# Reading a minibinder's interface with PhoB

The target is the phosphate regulon transcriptional regulatory protein PhoB from Alteromonadales: MRHEKLLIVEDDREIGKLITTQLTSLNLHVDHVVSAELALKKIAKQSYGLILLDINLPQMDGLSLCRKIKEHYPTISVILLTALSSDMDRVIGLEMGADDYICKPFFARELQARVKTQLRHRAQLLTSQNTNQNTIKGETTLHVGSLHIEFDSHQVYLAEQAINLTATEFDLLVYFARHPNHVFSRQQLLDKVWGYQHSGYEHTVNSHINRLRAKLELHQPTPIIETVWGVGYKLNPNQLN

The starting design is a 74-residue minibinder: SRDEALRAVAAMLRQLIAQSGGSPEERRKLEENLASVEEQIRTGEPDDDVFIPWGADEAARAYLLAVMEAAARR

A model of the two together, with the target as the first chain:
């Protein structure tokens, strides 16, 4: 893993300092800002691989910042730091394009694991030399009928129409496309795409599936990613003629 | 002191568990965190894993200070 830059957006300076210390131990360059406005200035001037973003920010809220980041910088991974038991904030944040979330309070080991997963996804998108299951060594493209995936450029085409995906949506689509017609459970997808070892985080999968479907269906009238009720999801290659 | 900070964090975690309307997984996570803090209190042995507290709660700040003091001695 190359040395990536990480930005923490957290208005509590002591919490920001504590998080910085824990992430610096991972050989990461970490910047910390206390507001959404300062975050936007940093992002405009520097290249970040990942942003940790507290939803509860003064003035511009973290959900609005997340949407803006994903609109203009879709390949930057965003992990939301949320308040405990806020199902609405979690769902809305994922719908705004967040790649993952962590509910406060948490132990640093959980944060470190999620940061590593997201930086691995980014490394896969930026280099073709990743040995991860999502990218075969030397592979530059993947085709399933009218679906065309270019790994080096992070480009997806469906019937020659370009589709803009977040880093996590791209990785999810690639996982399906490598195994057409195979039904993956929500837990399998969590493990392979997000690195979660436990059940119960189905909101993350459901939200990303819905976002991916919506993007694919703008360009094709029939569903490509199908729900197999009670089992999981699959890519139906027959819809990709 | 560190022991006082850990007891305050445990009390905060108990309140969050009692008030939680979250998913079963979120409740289990809180219960695992509480068990870890209670074990540290019982044994007096520090855990290498660092707790990132919620907001500006006084208990959270006491814990943060204790953790930072322990890190400085390393």
């Amino acid at each position: 893993m190359r040395h990536e830059k990480l930005l923490i957006v957290e208005d509590d300076r002591e919490i920001g300092k504590l998080i910085t210390t824990q992430l610096t131990s991972l050989n990461l360059h970490v910047d910390h800002v206390v507001s959404a406005e300062l975050a936007l200035k940093k992002i405009a001037k520097q290249s970040y691989g990942l942003i940790l973003l507290d939803i509860n920010l003064p003035q511009m809220d973290g959900l609005s910042l997340c949407r803006k980041i994903k609109e203009h910088y879709p390949t930057i991974s965003v992990i939301l730091l949320t308040a405990l038991s806020s199902d609405m904030d979690r769902v809305i944040g994922l719908e705004m394009g967040a790649d993952d979330y962590i509910c406060k309070p948490f132990f640093a080991r959980e944060l470190q694991a999620r940061v590593k997963t997201q930086l691995r996804h980014r490394a896969q998108l930026l280099t073709s030399q990743n040995t991860n299951q999502n990218t075969i060594k030397g592979e530059t493209t993947l085709h399933v009928g009218s679906l065309h995936i270019e790994f080096d450029s992070h480009q997806v085409y469906l019937a020659e129409q370009a589709i803009n995906l977040t880093a996590t949506e791209f990785d999810l689509l690639v996982y399906f496309a490598r195994h057409p017609n195979h039904v993956f459970s929500r837990q399998q997808l969590l493990d392979k795409v997000w690195g979660y070892q436990h059940s119960g985080y189905e909101h993350t999968v459901n939200s990303h599936i819905n976002r991916l479907r919506a993007k694919l269906e703008l360009h094709q009238p029939t569903p490509i990613i199908e729900t197999v009720w009670g089992v999981g999801y699959k890519l139906n290659p027959n819809q990709l003629n | 002191s560190r022991d006082e900070a850990l007891r305050a964090v445990a009390a905060m975690l108990r309140q969050l568990i009692a008030q939680s309307g979250g998913s079963p997984e979120e409740r289990r996570k809180l219960e695992e965190n509480l068990a870890s803090v209670e074990e540290q209190i019982r044994t007096g042995e520090p855990d290498d894993d660092v707790f990132i507290p919620w907001g500006a709660d006084e208990a959270a700040r006491a814990y943060l200070l204790a953790v930072m003091e322990a890190a400085a001695r390393r």

The site centers on the target's K104–F107 loop. On one side lies a target helix carrying E14, K17 and L18, and on the other are target L84, R90 and Y201. The binder meets this surface with three helices and the long loop between helices 2 and 3.

Every structure and outcome here is computed, with nothing measured at the bench. Each candidate is made from the best design so far and compared with it.

## Around the target's central loop

What does L16F/I52R do? Binder L16, in helix 1, touches target P105. I52, in the long loop, sits against target L18, I19 and F106 and shares a backbone hydrogen bond with F106.

Result: The candidate ranks worse and is dropped. No reliable complex emerges. Burying arginine's charge among hydrophobic residues is a plausible cause, though F16 may contribute.

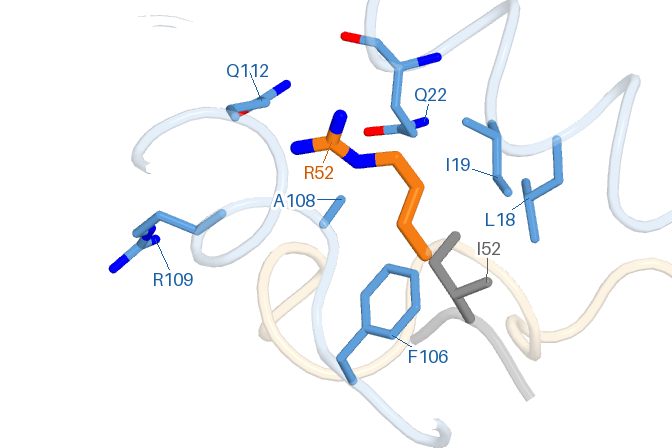
I52R overlaid on the earlier pose near target L18, I19 and F106, with the old side chain gray, the new one orange and target residues blue. Here and below, any dashes link polar atoms that lie close in one sampled model; some don't hold up in repeat predictions, and the text doesn't count them.

How does K29H/M68L fare? K29, in helix 2, hydrogen-bonds to the target's C103 backbone and forms a salt bridge with its E110. M68, in helix 3, grazes target E14 and K17.

Result: It ranks far better, and both replacements are kept. H29 gives up the salt bridge but bonds to the backbones of target C103 and P105, while L68 settles against target E14, K17 and L18. Either closer fit could explain the gain.

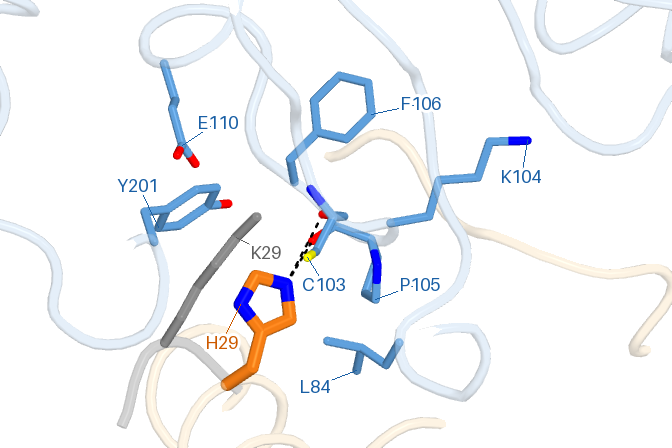
K29H beside target C103, P105 and E110.

What about M12Y/L65P? M12, in helix 1, has no lasting target contact, and L65, in helix 3, only brushes target E14.

Result: The pair is predicted to weaken binding and is discarded. Y12 reaches target P105, but binder L64 loses target I15. Proline may distort helix 3, since it cannot donate a backbone hydrogen bond.

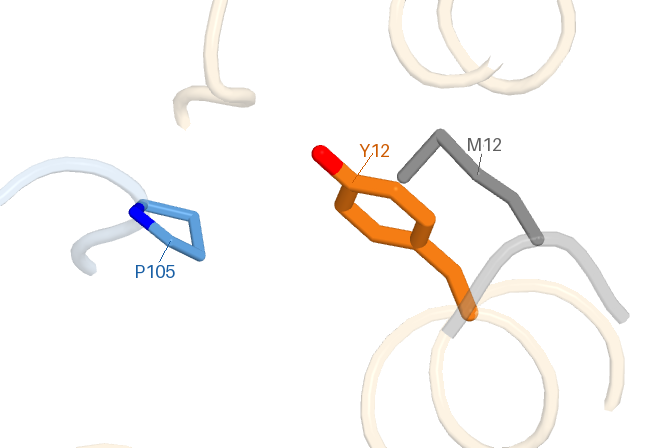
M12Y beside target P105.

What happens with E26D/F51L/A72E? E26, in helix 2, touches target L84, and loop residue F51 lies against target P105 and F107. A72, in helix 3, makes no steady contact.

Result: This scores above the best design so far, and all three replacements carry forward. D26 forms a salt bridge with target R90 and a hydrogen bond with Y201. L51 adds target F106, and E72 pairs with target K17. Complementary charges probably help, but the credit cannot be divided.

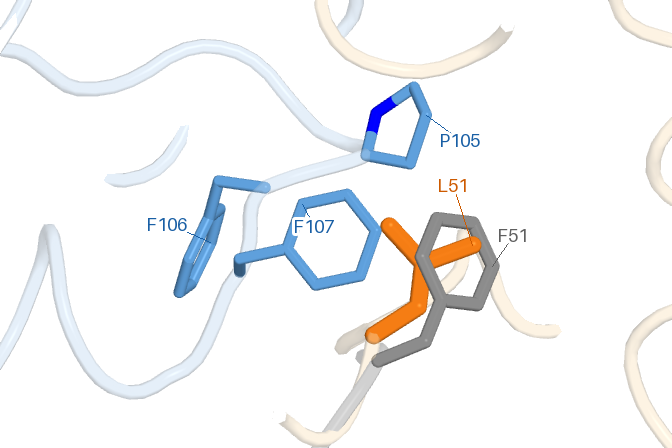
F51L beside target P105, F106 and F107.

## The faces of helices 2 and 3

How does E25D/L30R compare? In helix 2, E25 rests on target Y201 and L30 on target L84.

Result: It ranks far worse and is set aside. D25 gains hydrogen bonds to the target backbone, but R30 hardly reaches L84, and binder H29 loses both of its backbone bonds. The new polar contacts seem a poor trade for those lost.

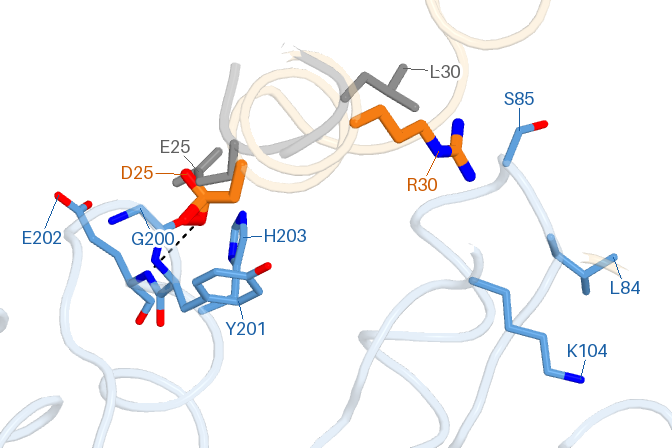
E25D/L30R near target L84, S85, Y201 and E202.

What comes of E25I/L68I? Binder E25 contacts target Y201, while L68 spans target E14, K17 and L18.

Result: Predicted binding weakens, so neither is kept. I25 leaves Y201, binder D26 loses its bond to that tyrosine, and I68 no longer reaches L18. Isoleucine branches close to the backbone, which may suit these helical positions less well.

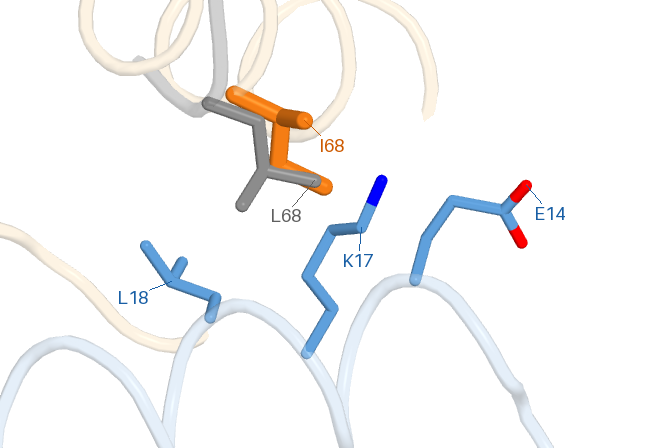
L68I facing target E14, K17 and L18.

Where does H29R/N33Q/R61K land? Binder H29 bonds to the backbones of target C103 and P105. N33, a turn along, bonds to P105 too and touches target F107. R61, in helix 3, forms salt bridges with target D12 and E14.

Result: It scores far below the best design so far, which stays. Q33 retains its contacts, but R29 loses the C103 bond and K61 makes neither salt bridge. Side-chain geometry apparently matters here as well as charge.

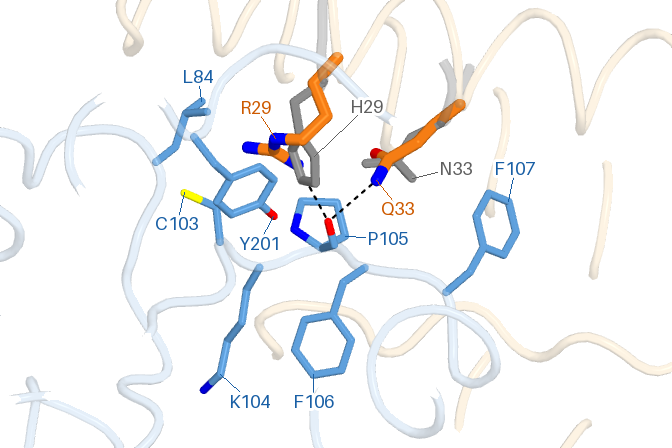
H29R/N33Q along target C103, P105 and F107.

## The hydrophobic patch and its polar border

What is the effect of I52W/L64W? Binder I52 nestles among target L18, I19, F106 and A108. L64, in helix 3, meets target E14, I15 and L18.

Result: The candidate ranks far worse and is dropped, with no dependable placement on the target. Two tryptophans probably overfill the space around L18.

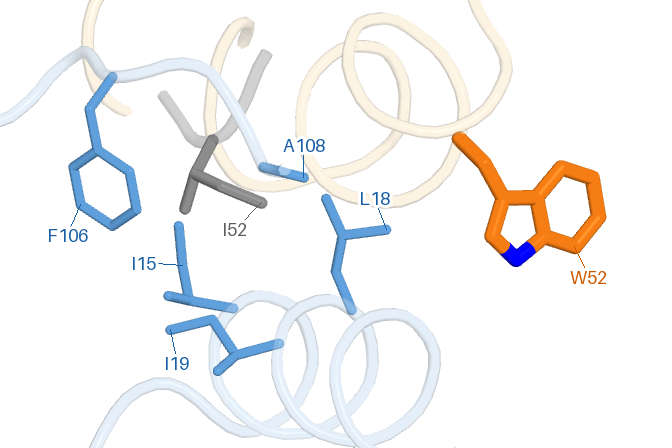
I52W overlaid on the earlier pose among target L18, I19, F106 and A108.

How about D26N/L64H? Binder D26 pairs with target R90 and bonds to Y201, though it lies near the target's like-charged D87. L64 covers target E14, I15 and L18.

Result: This is predicted to weaken binding greatly and is not kept. N26 hydrogen-bonds to R90 but lacks the salt bridge and the Y201 bond, and H64 holds only L18. Lost charge pairing, lost hydrophobic contact or both may be responsible.

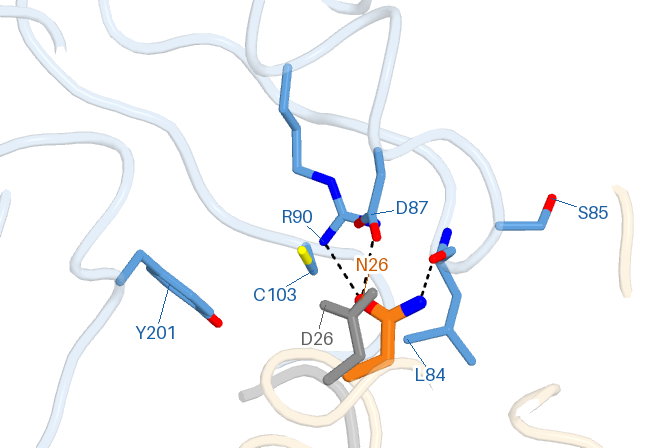
D26N near target L84, D87, R90 and Y201.

What does L51Y/V67F bring? Binder L51 lies along target P105, F106 and F107, and V67, in helix 3, skims target L18.

Result: It ranks far worse and is discarded. The binder's position becomes uncertain, so contacts cannot explain why. Phenylalanine fits at 51 in earlier designs, which casts suspicion on tyrosine's hydroxyl or the added bulk at 67.

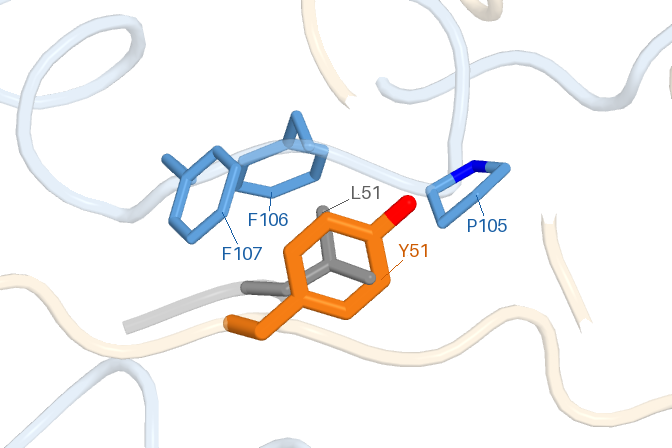
L51Y beside target P105, F106 and F107.

What if two starting residues return, in D26E/L51F/R61K? Binder D26 engages target R90 and Y201, L51 lines the central loop, and R61 pairs with target D12 and E14.

Result: The combination scores below the best design so far and is dropped. E26 keeps only target L84, F51 misses target F106, and K61 has no stable partner. The missing salt bridges are a likely cost.

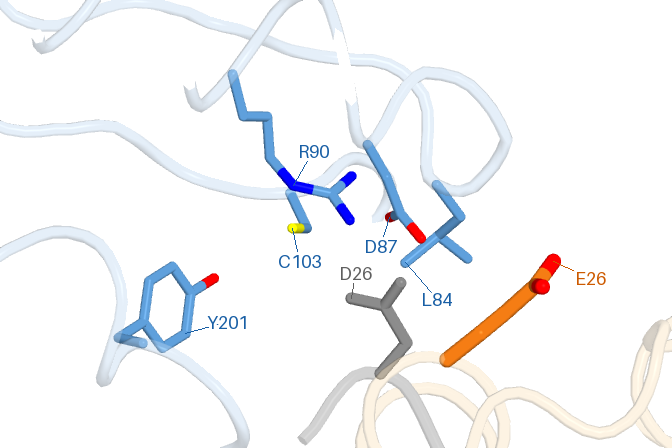
D26E near target L84, R90 and Y201.

## Along the binder's long loop

How does I52L/E72L perform? Binder I52 contacts target L18, I19, F106 and A108, while E72 pairs with target K17.

Result: Predicted binding weakens sharply, and neither replacement stays. L52 preserves the backbone bond to F106 but loses L18 and I19. L72 trades the salt bridge for contact with target T21. Isoleucine's shape may matter, although the lost charge could count too.

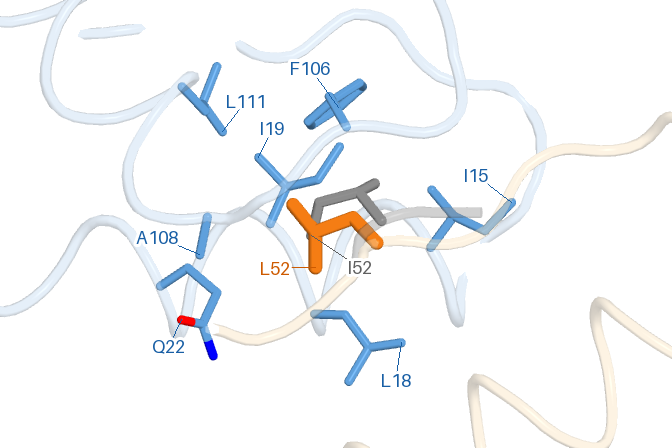
I52L among target L18, I19, F106 and A108.

What follows from S36E/W54S? S36, in helix 2, touches target F107, and loop residue W54 leans on target P105.

Result: This ranks better and becomes the best design so far. E36 still touches F107, while S54 only grazes target I15, K104 and P105. The contacts do not explain the gain, though a smaller residue might let the loop settle more easily.

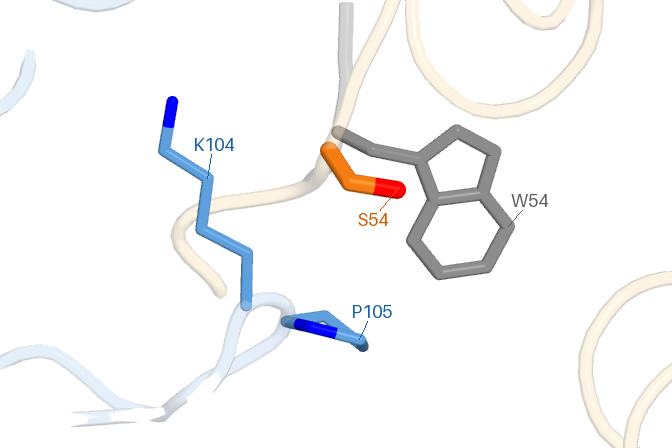
W54S beside target K104 and P105.

What about V50A/L65V? Loop residue V50 touches target L18 and Q22 and shares a backbone hydrogen bond with target A108. Binder L65 has only glancing contact with target E14.

Result: The pair ranks far worse and is left behind, yielding no trustworthy complex. Alanine may be too small to cover L18, and valine is less favorable in a helix than leucine.

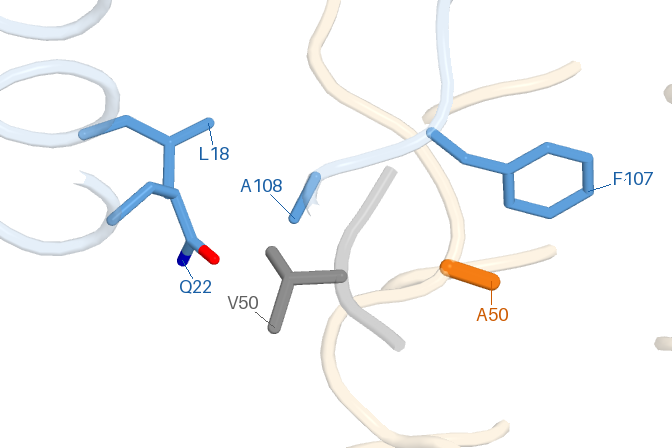
V50A near target L18, Q22 and A108.

## Helix 2 and its neighboring loops

How does H29M/P53Q turn out? Binder H29 bonds to the backbones of target C103 and P105 and touches Y201. P53, in the long loop, lightly brushes target I15, L18, K104 and P105.

Result: It scores far below the best design so far and is dropped, with its bound position unresolved. Methionine cannot reproduce histidine's hydrogen bonds, and removing proline may loosen the loop.

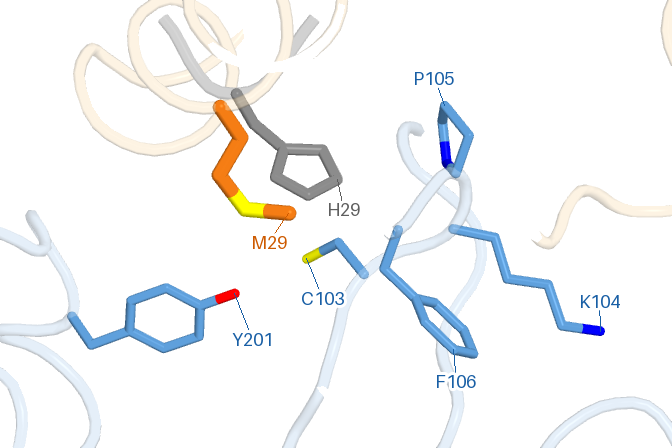
H29M beside target C103, P105 and Y201.

What does S23A/E36Q do? S23, in the loop before helix 2, just reaches target D87, and binder E36 rests on target F107.

Result: The ranking is about level, so the design stays as it is. Both new residues keep those contacts, suggesting that neither the hydroxyl at 23 nor the charge at 36 is essential.

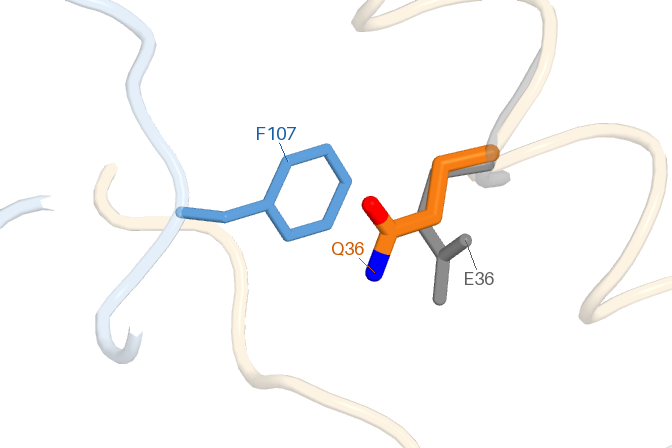
E36Q beside target F107.

How does E32D/D49N fare? E32, in helix 2, hydrogen-bonds to target S199. Loop residue D49 touches target F107 and R109 and bonds to the backbones of target A108 and R109.

Result: Predicted binding is essentially unchanged, and neither replacement is adopted. D32 loses S199, while N49 preserves the old contacts. The S199 bond looks dispensable, and position 49 seems to rely on hydrogen bonding more than charge.

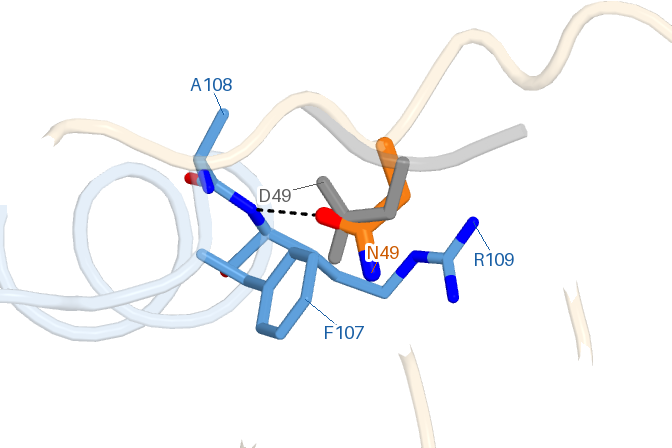
D49N beside target F107, A108 and R109.

## What this target wants

The best design overall carries E26D/K29H/S36E/F51L/W54S/M68L/A72E and ranks far better than the start: SRDEALRAVAAMLRQLIAQSGGSPEDRRHLEENLAEVEEQIRTGEPDDDVLIPSGADEAARAYLLAVLEAAERR

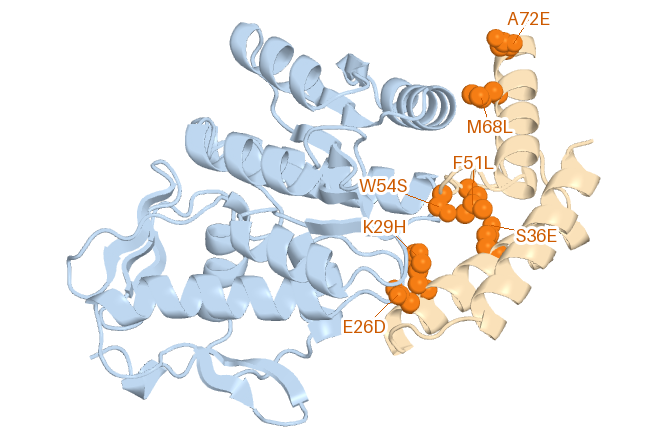
The final complex, with the target pale blue, the binder pale orange and side chains that differ from the start as orange spheres.

Because the replacements come in groups, preferences at single positions are inferences. At the center, the predictions favor medium-sized aliphatic side chains. Binder V50, L51 and I52 cover target L18, I19 and the central loop, with backbone bonds to target F106 and A108. Leucines at binder positions 64 and 68 extend that surface along the target helix.

Around this core, the predictions favor precisely placed polar groups. Binder H29 and N33 bond to the target backbone, and binder position 49 does so as either aspartate or asparagine. Charges pair binder D26 with target R90, binder R61 with target D12 and E14, and binder E72 with target K17. Binder positions 23, 32 and 36 tolerate modest changes, and serine suffices at 54.

The predictions disfavor candidates that put charge or very large rings in the hydrophobic patch, shrink binder V50, or place proline in helix 3. Even conservative replacements deserve caution, since I52L, L68I and R61K appear only in candidates that rank worse.